The target: MDEDARRKVLRQVPYGMYVMTAIEEGAPAASTLTWLSQCSFHPPLVMIGIQTNSLMHAAVEKSGAVAVNFLAADQKEIAERFFKPPKVEDRKLHGLSFEPGPVTGAPLLVDLPAWLETRVVEKVKRGDHEVFVCEVAPFRLRAAPPRRDAVELRRLI
The binder, a 92-residue minibinder, as it stood at the outset: MSFFAIMPALARILEEIFDRLVEEYEENGYSDEEMQELAEEYLRERLGEDVNVQAEFTSDDDGEVTLTVYPTEDMWEAAARILADKEEEESQ

Folding the sequences together gives this model.
């Protein structure tokens, strides 16, 4: 199979579009994610391909945690912003607010419809992307009395 | 139906349950153990009586409360059924 035919065949694989986030020593990293798949129910595992020479790879490798942030159907433009690594500006990443995840500390893009936190449990490095096998973290919900801190509850959706 | 379609449905269910638990905690002052039993009751009420649920409820001296839910296969399957039933209703 020649190189052009191989590229054409591989483009037939459908992927969703998400934003992955991680943090290393207080420095958040965020990038568009397409190479994501479920790979186990018990334990609940996903696999994530991350380019080995990237800020995201360094953050995930060092921290052992990565969050997956979900987009609504009409939010493809948001995913496109994250084709380029953001800088933190006004406590935002490409105009999106973030807060530390309650389980892993990985940044959560709190204005998006949903997210999950994961911890790295295995890695496979054979090519220009490393495959991280990541266990989905438990859901953690928190509220402080008086209830003015209930803002934390709302960001988990 | 994929895991990535089911996750938001389960998270919404958990948020609704947590809102109820916070109200019960504030009104009644139940112990952490009583609140954990209540959380499991609410989970089964929403997901199914036979669903294996795993949750922890803790409070601290300042009155901050935390619910941690460890999704079991049964919980994921229940959330998938709830989502599938909703989609069937919308397809009529």
């Amino acid at each position: 199979m020649d190189e052009d035919a191989r590229r054409k065949v591989l483009r037939q694989v459908p992927y969703g579009m998400y934003v992955m986030t991680a943090i290393e020593e207080g420095a958040p990293a965020a990038s568009t994610l397409t190479w994501l798949s479920q790979c186990s129910f018990h334990p609940p595992l996903v696999m994530i391909g991350i380019q080995t020479n990237s800020l995201m790879h360094a953050a995930v490798e060092k921290s052992g945690a990565v969050a997956v942030n979900f987009l609504a159907a009409d939010q493809k433009e948001i995913a496109e912003r994250f084709f380029k690594p953001p800088k933190v500006e006004d406590r935002k990443l490409h105009g999106l607010s973030f807060e530390p995840g309650p389980v892993t500390g990985a940044p959560l893009l709190v204005d998006l419809p949903a997210w999950l936190e994961t911890r790295v449990v295995e890695k496979v490095k054979r090519g220009d992307h490393e495959v991280f096998v990541c266990e989905v973290a438990p859901f953690r919900l928190r509220a402080a009395p008086p209830r003015r801190d209930a803002v934390e509850l709302r960001r988990l959706i | 139906m994929s895991f990535f379609a089911i996750m938001p449905a389960l998270a919404r269910i958990l948020e609704e349950i947590f809102d109820r638990l916070v109200e019960e905690y504030e009104e009644n002052g139940y112990s952490d153990e009583e609140m954990q039993e209540l959380a499991e009751e609410y989970l089964r009420e929403r997901l199914g009586e036979d669903v294996n649920v795993q949750a922890e409820f803790t409070s601290d001296d300042d009155g901050e409360v935390t619910l941690t839910v460890y999704p079991t296969e049964d919980m994921w399957e229940a959330a998938a059924r709830i989502l599938a039933d909703k989609e069937e209703e919308e397809s009529q």

The target is a flavin reductase from an Acidobacteriota bacterium, possibly one domain of the full protein. Enzymes of this kind use a nicotinamide cofactor to reduce flavins.

The site has two characters. One part is greasy: the target's F70, A114, W115, L116 and F139, with L36 and V46 close by. The other is the strand from F139 to A143, where R140 and R142 bring positive charge, and R147 lies further along. The binder's helix 1 laid F3, F4, M7, P8, L10, L14 and F18 along the site. Its strand 2 paired with the target strand, with backbone hydrogen bonds from V65, L67 and V69 to A143, L141 and F139. At the edge, the binder's E73 hydrogen-bonded to the target's H42.

Structures and changes in binding alike were computed here; nobody has measured them.

## Step 1: F18K, E64Q and T68Y

In helix 1, F18 lay against the target's L141, R142 and A143. In strand 2, E64 touched A144 and T68 hydrogen-bonded to R140. Mutations replaced them with lysine, glutamine and tyrosine.

The effect of the trio on binding, judged against the working design, was predicted to be a large reduction, so the design stayed as it was. The model could not place the new side chains reliably. F18K put a positive charge where an aromatic ring had sat beside R142, which probably contributed, though the three changes cannot be separated.

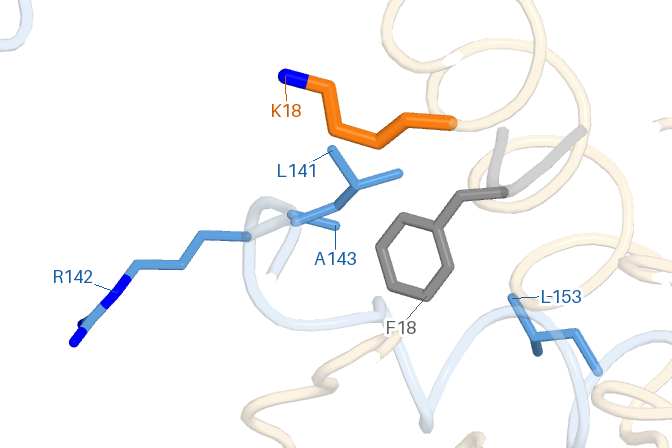
Close-up of F18K, with the old side chain in gray, the new one in orange and the target's L141, R142, A143 and L153 in blue. The close-ups each come from a single predicted structure, whose polar contacts are dashed; the description keeps to bonds found in a majority of the models.

## Step 2: E23Q

E23, in helix 1, had no steady contact with the target. The mutation to glutamine kept its approximate size and removed its negative charge.

For binding to the target, E23Q was predicted to be inconsequential, and the working design was kept. Q23 made no steady contact either, which fits a position that takes little part in the interface.

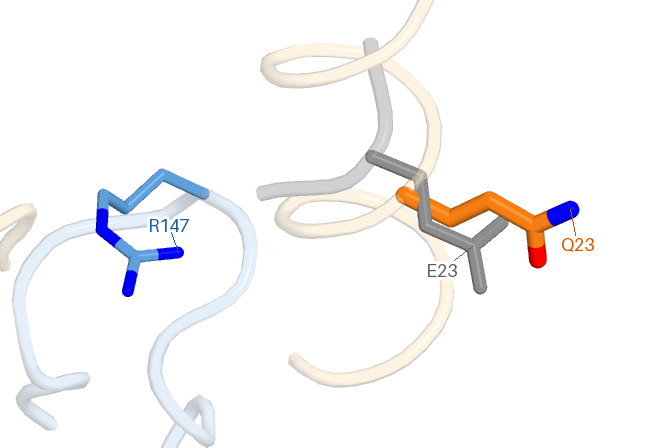
Close-up of E23Q, with the target's R147 drawn.

## Step 3: F3Y, L10Y and E73D

Two of these mutations were in helix 1: F3 packed against the target's Q38 and L116, and L10 against F139. The other, in helix 3, shortened E73, the partner of H42, by one carbon while keeping its charge.

These changes were made to the binder together, and the predicted outcome for binding was a steep decline. The working design did not change. No reliable placement emerged for any of the three. Tyrosine's hydroxyl may be unwelcome in greasy surroundings, but the shorter acid could equally have cost something.

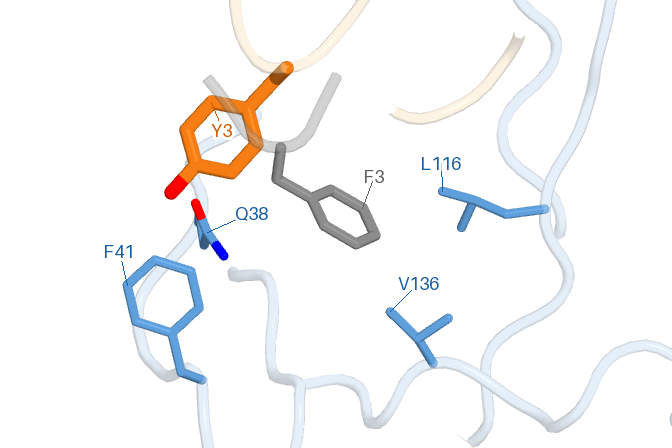
Close-up of F3Y, the variant laid onto the earlier design's pose, with the target's Q38, F41, L116 and V136 drawn.

## Step 4: F3L, E26V and E73R

F3 still packed on Q38 and L116, E26 near the end of helix 1 touched the target's R147, and E73 held H42. The mutations made F3 a smaller, non-aromatic residue, took the charge from E26 and reversed it at E73.

The effect on binding, judged against the working design, was a large predicted reduction, and none of the mutations was kept. Again the model gave no dependable positions for the new residues. Losing two acids from a site with several basic residues is a plausible reason, but the share of each mutation is unknown.

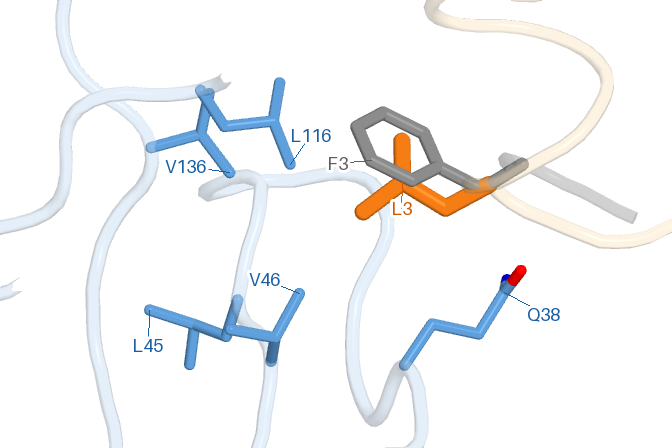
Close-up of F3L, with the target's Q38, L45, V46, L116 and V136 drawn.

## Step 5: L14I

L14, midway along helix 1, packed on the target's F139. Isoleucine has the same number of carbons, branched differently.

For binding to the target, L14I was predicted to be inconsequential, so leucine stayed. I14 still packed on F139, although M7 lost its contact with A114. The likely reason for the even result is that one greasy side chain replaced another of equal size.

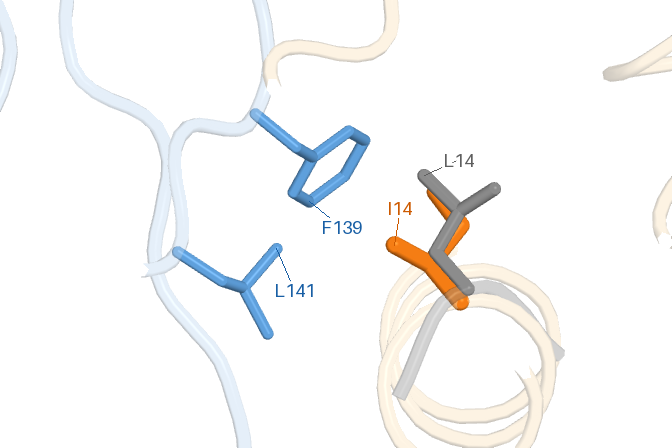
Close-up of L14I, with the target's F139 and L141 drawn.

## Step 6: V22D

V22, further along helix 1, lay against the target's R147. The mutation exchanged a small greasy side chain for an acid.

With this change made to the binder, the predicted outcome for binding was no real change, and V22 remained. D22 only grazed A143 and formed no steady contact with R147. An acid near an arginine is attractive on paper, but here the modelled charges did not pair, which may be why nothing was gained.

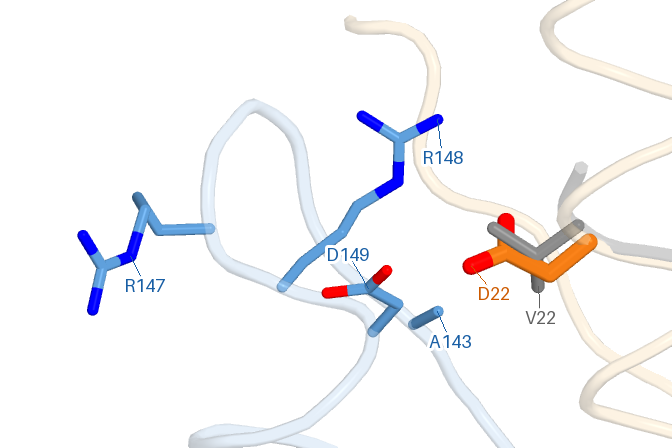
Close-up of V22D, with the target's A143, R147, R148 and D149 drawn.

## Step 7: F3T

Here F3 was changed alone. Its ring, packed on Q38 and L116, gave way to threonine, which is much smaller and carries a hydroxyl.

The effect of F3T on binding, judged against the working design, was a predicted reduction, and phenylalanine was retained. T3 had no well-defined position in the model. The simplest inference is that threonine offers too little greasy surface to replace the ring.

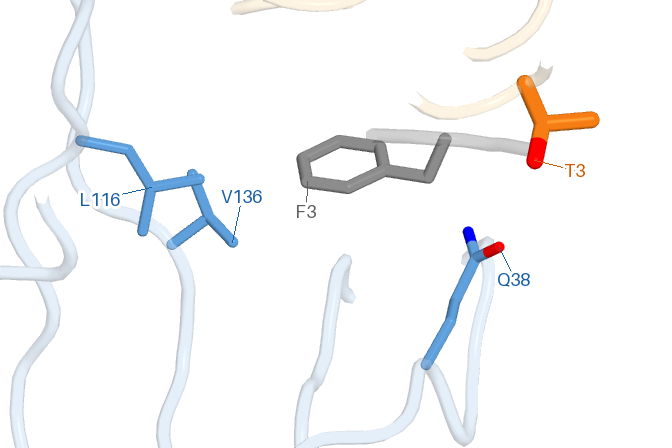
Close-up of F3T, the variant laid onto the earlier design's pose, with the target's Q38, L116 and V136 drawn.

## Step 8: F18H, E64I and Y70M

F18 packed on L141, R142 and A143; E64 touched A144; and Y70, in strand 2, lay on P138. They became histidine, isoleucine and methionine.

For binding to the target, the combination was predicted to be harmful, and the working design carried on unaltered. All three new side chains were left without a trustworthy placement. Histidine is aromatic but smaller and more polar than phenylalanine, which may have weakened that contact; the other two mutations could also have mattered.

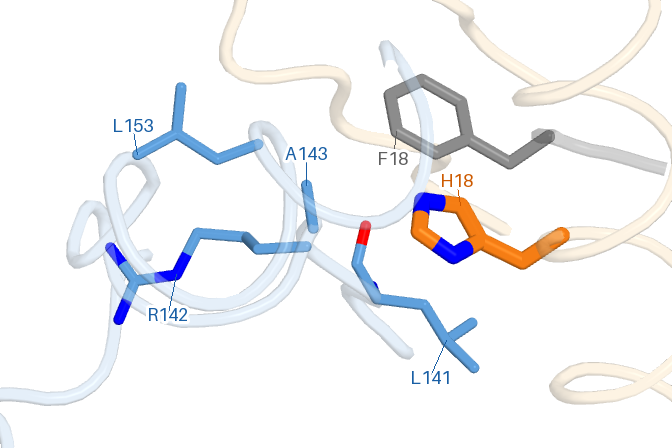
Close-up of F18H, with the target's L141, R142, A143 and L153 drawn.

## Step 9: D19E

D19, next to F18 in helix 1, had no steady contact with the target. Glutamate lengthened the side chain and preserved the charge.

This change to the binder brought no predicted change in binding, and D19 was kept. E19 found no steady partner, while M7 lost its touch on A114. Keeping the same charge at a residue outside the contact surface probably explains the flat result.

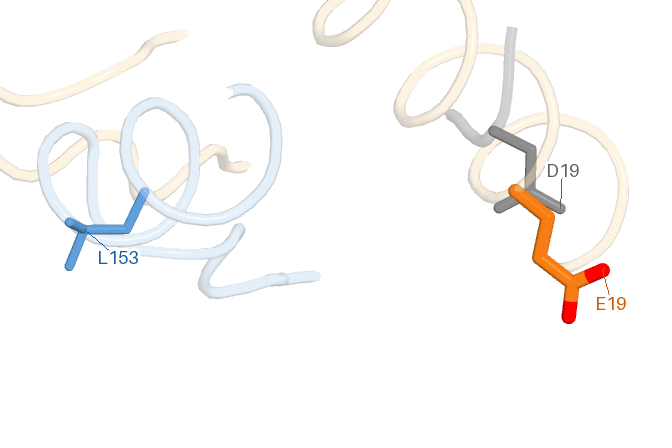
Close-up of D19E, with the target's L153 drawn.

## Step 10: F18A

This mutation tested F18 by itself, cutting the ring that covered L141, R142 and A143 down to a single methyl group.

The effect of F18A on binding, judged against the working design, was a predicted reduction, so F18 stayed. The variant's pose was not reliable enough to give contacts for A18. The loss most likely reflects the missing greasy surface of the ring.

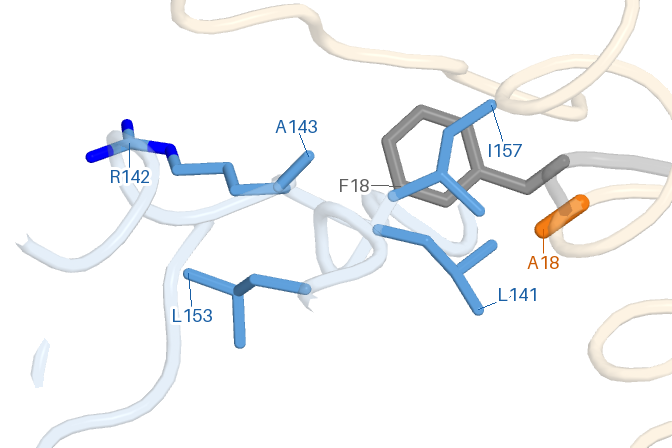
Close-up of F18A, with the target's L141, R142, A143, L153 and I157 drawn.

## Step 11: V22Q, E23W and T66E

V22 touched R147, E23 touched nothing steadily, and T66, in strand 2, lay against the target's R140. The mutations brought in a polar amide, a large aromatic ring and an acid.

For binding to the target, the set was predicted to be inconsequential, and it was not adopted. Q22 moved to A143 and W23 stayed out of steady contact, but E66 formed salt bridges with both R140 and R142. The contacts do not explain why these salt bridges brought no overall gain.

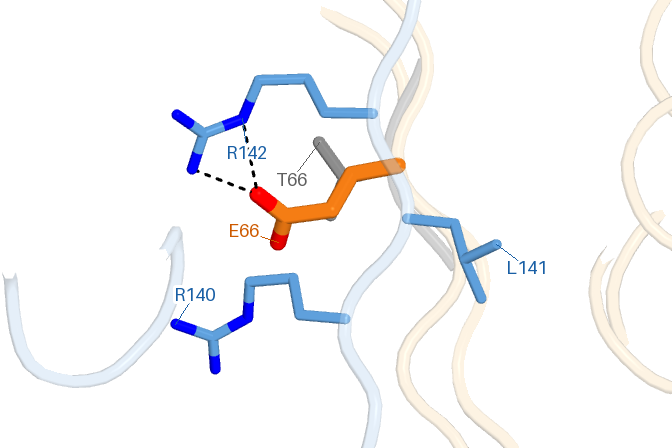
Close-up of T66E, with the target's R140, L141 and R142 drawn.

## Step 12: V22D, E64M and V65Q

V22D returned, now with two mutations in strand 2. E64 touched A144, and V65 made a backbone hydrogen bond with A143.

With these changes made to the binder, the predicted outcome for binding was a severe decline, and the working design was left alone. None of the new residues settled into a dependable position. V22D had been neutral by itself, so the loss probably came from E64M, V65Q or the combination, perhaps through disturbed strand pairing.

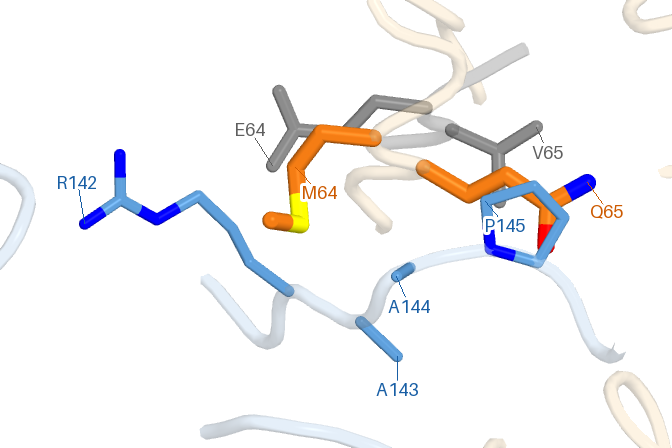
Close-up of E64M and V65Q, with the target's R142, A143, A144 and P145 drawn.

## Step 13: E15R, T68E and Y70H

E15, in helix 1, only brushed the target's L141 and R154. T68 hydrogen-bonded to R140, and Y70 lay on P138. The mutations reversed a charge, introduced an acid and swapped one aromatic ring for a smaller one.

The effect of the three on binding, judged against the working design, was a predicted improvement, and all three were carried forward. R15 packed on W115 and L141, E68 formed a salt bridge with R140 and touched P138, and H70 stayed on P138. The binder's A11 also reached F139. Opposite charges at E68 and R140 offer a sensible reason, but the gain belongs to the set.

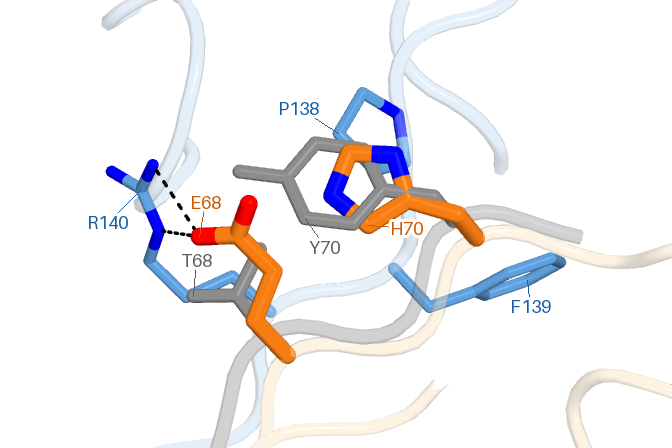
Close-up of T68E and Y70H, with the target's P138, F139 and R140 drawn.

## Step 14: M7V

In the updated design, M7 of helix 1 packed on L116 and F139. Valine is shorter, branched and still greasy.

For binding to the target, M7V was predicted to be strongly beneficial, and it joined the working design. V7 packed on F70 and L116. Elsewhere, T66 gained R142, while A11 lost F139 and E64 lost R142. A compact greasy side chain may simply suit this spot better, though the mixed contacts do not account for so large a gain.

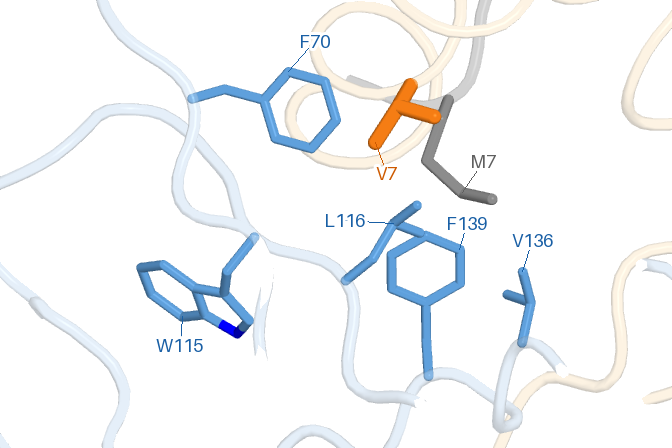
Close-up of M7V, with the target's F70, W115, L116, V136 and F139 drawn.

## Step 15: P8I, D19A and A55P

P8, in helix 1, packed on the target's F70 and A114. D19 and A55, the latter in strand 1, had no steady contact. The mutations removed one proline and introduced another.

With these changes made to the binder, the predicted outcome for binding was a marked decline, and the working design stood. I8 still packed on F70 and A114, and the other two still touched nothing steadily. F4 lost its contact with Q38, which seems too little to explain the result.

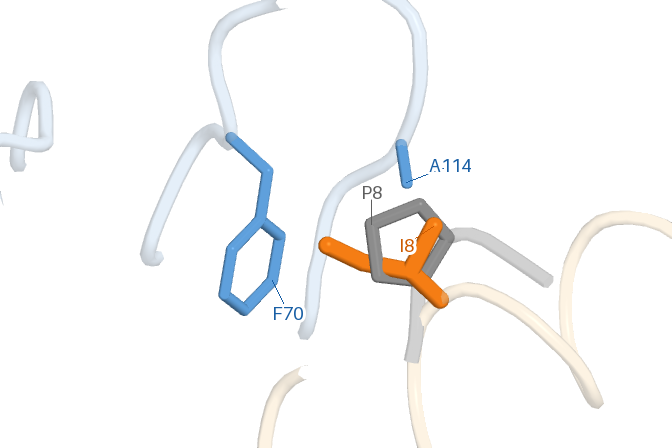
Close-up of P8I, with the target's F70 and A114 drawn.

## Step 16: P8I

The same proline was now changed alone, with its packing on F70 and A114 as the starting point.

The effect of P8I on binding, judged against the working design, was again a large predicted reduction, and proline was kept. The contacts matched the previous step: I8 on F70 and A114, with F4 off Q38. This mutation is therefore enough for a large loss without D19A or A55P. Isoleucine's greater bulk may fit poorly, but the contacts do not show it.

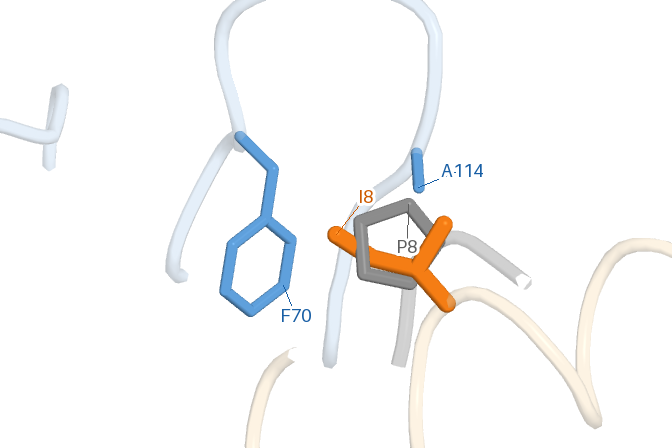
Close-up of P8I as a single mutation, with the target's F70 and A114 drawn.

## Step 17: R15M, E68A and P71V

R15 now only grazed L141, E68 touched P138 and held its salt bridge with R140, and P71, in the loop after strand 2, packed on F139. Methionine, alanine and valine replaced them.

For binding to the target, the trio was predicted to be very harmful, and it was dropped. The model offered no dependable placement for the new residues. Losing the negative charge opposite R140 is a likely contributor, though R15M and P71V may have added to the damage.

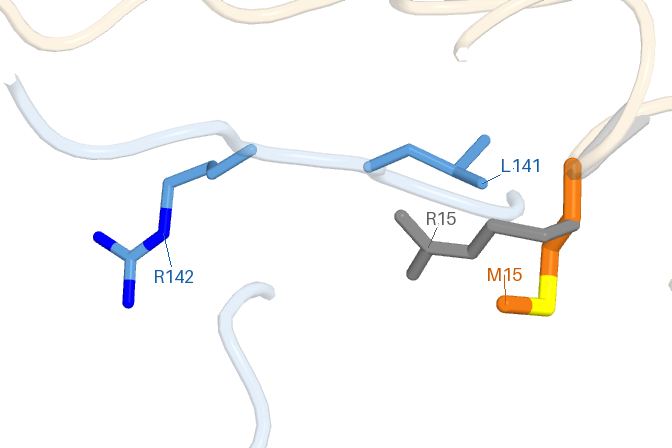
Close-up of R15M, the variant laid onto the earlier design's pose, with the target's L141 and R142 drawn.

## The design that emerged

The best design was the one reached at step 14, carrying M7V, E15R, T68E and Y70H: MSFFAIVPALARILREIFDRLVEEYEENGYSDEEMQELAEEYLRERLGEDVNVQAEFTSDDDGEVTLEVHPTEDMWEAAARILADKEEEESQ

Its binding was predicted to be far stronger than that of the starting design, with a confidently modelled interface.

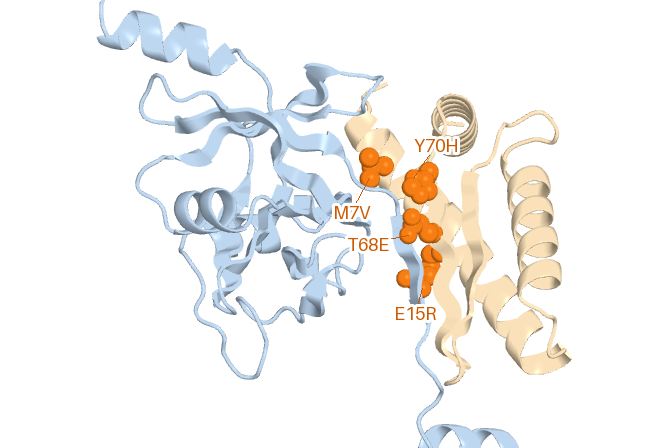
The whole final complex, with the target in pale blue, the binder in pale orange and the side chains that differ from the start as orange spheres.

## What this target wants from a binder

The predictions favor a greasy helix face against F70, A114, L116 and F139. Position 3 favors phenylalanine: threonine alone was worse, and tyrosine and leucine appeared only in losing sets. Position 7 favors compact valine over methionine, and position 8 favors proline over isoleucine. At position 14, leucine and isoleucine did equally well. Position 18 favors a large greasy ring over L141, R142 and A143; alanine alone was worse, and lysine and histidine fell in losing sets.

Along the paired strand, the predictions favor keeping V65 and its backbone bond to A143, and placing an acid at position 68 to face R140. Both lessons rest on combined mutations, so they are tentative. So is the case for E73 beside H42, since aspartate and arginine were tried there only in company. More acid is not automatically better: E66 paired with two arginines in a set that gained nothing.

Positions 19, 22 and 23 tolerated the changes tested singly, so they look like poor places to seek affinity. The main things to avoid are shrinking F18, putting a small polar residue at position 3 and replacing P8 with isoleucine.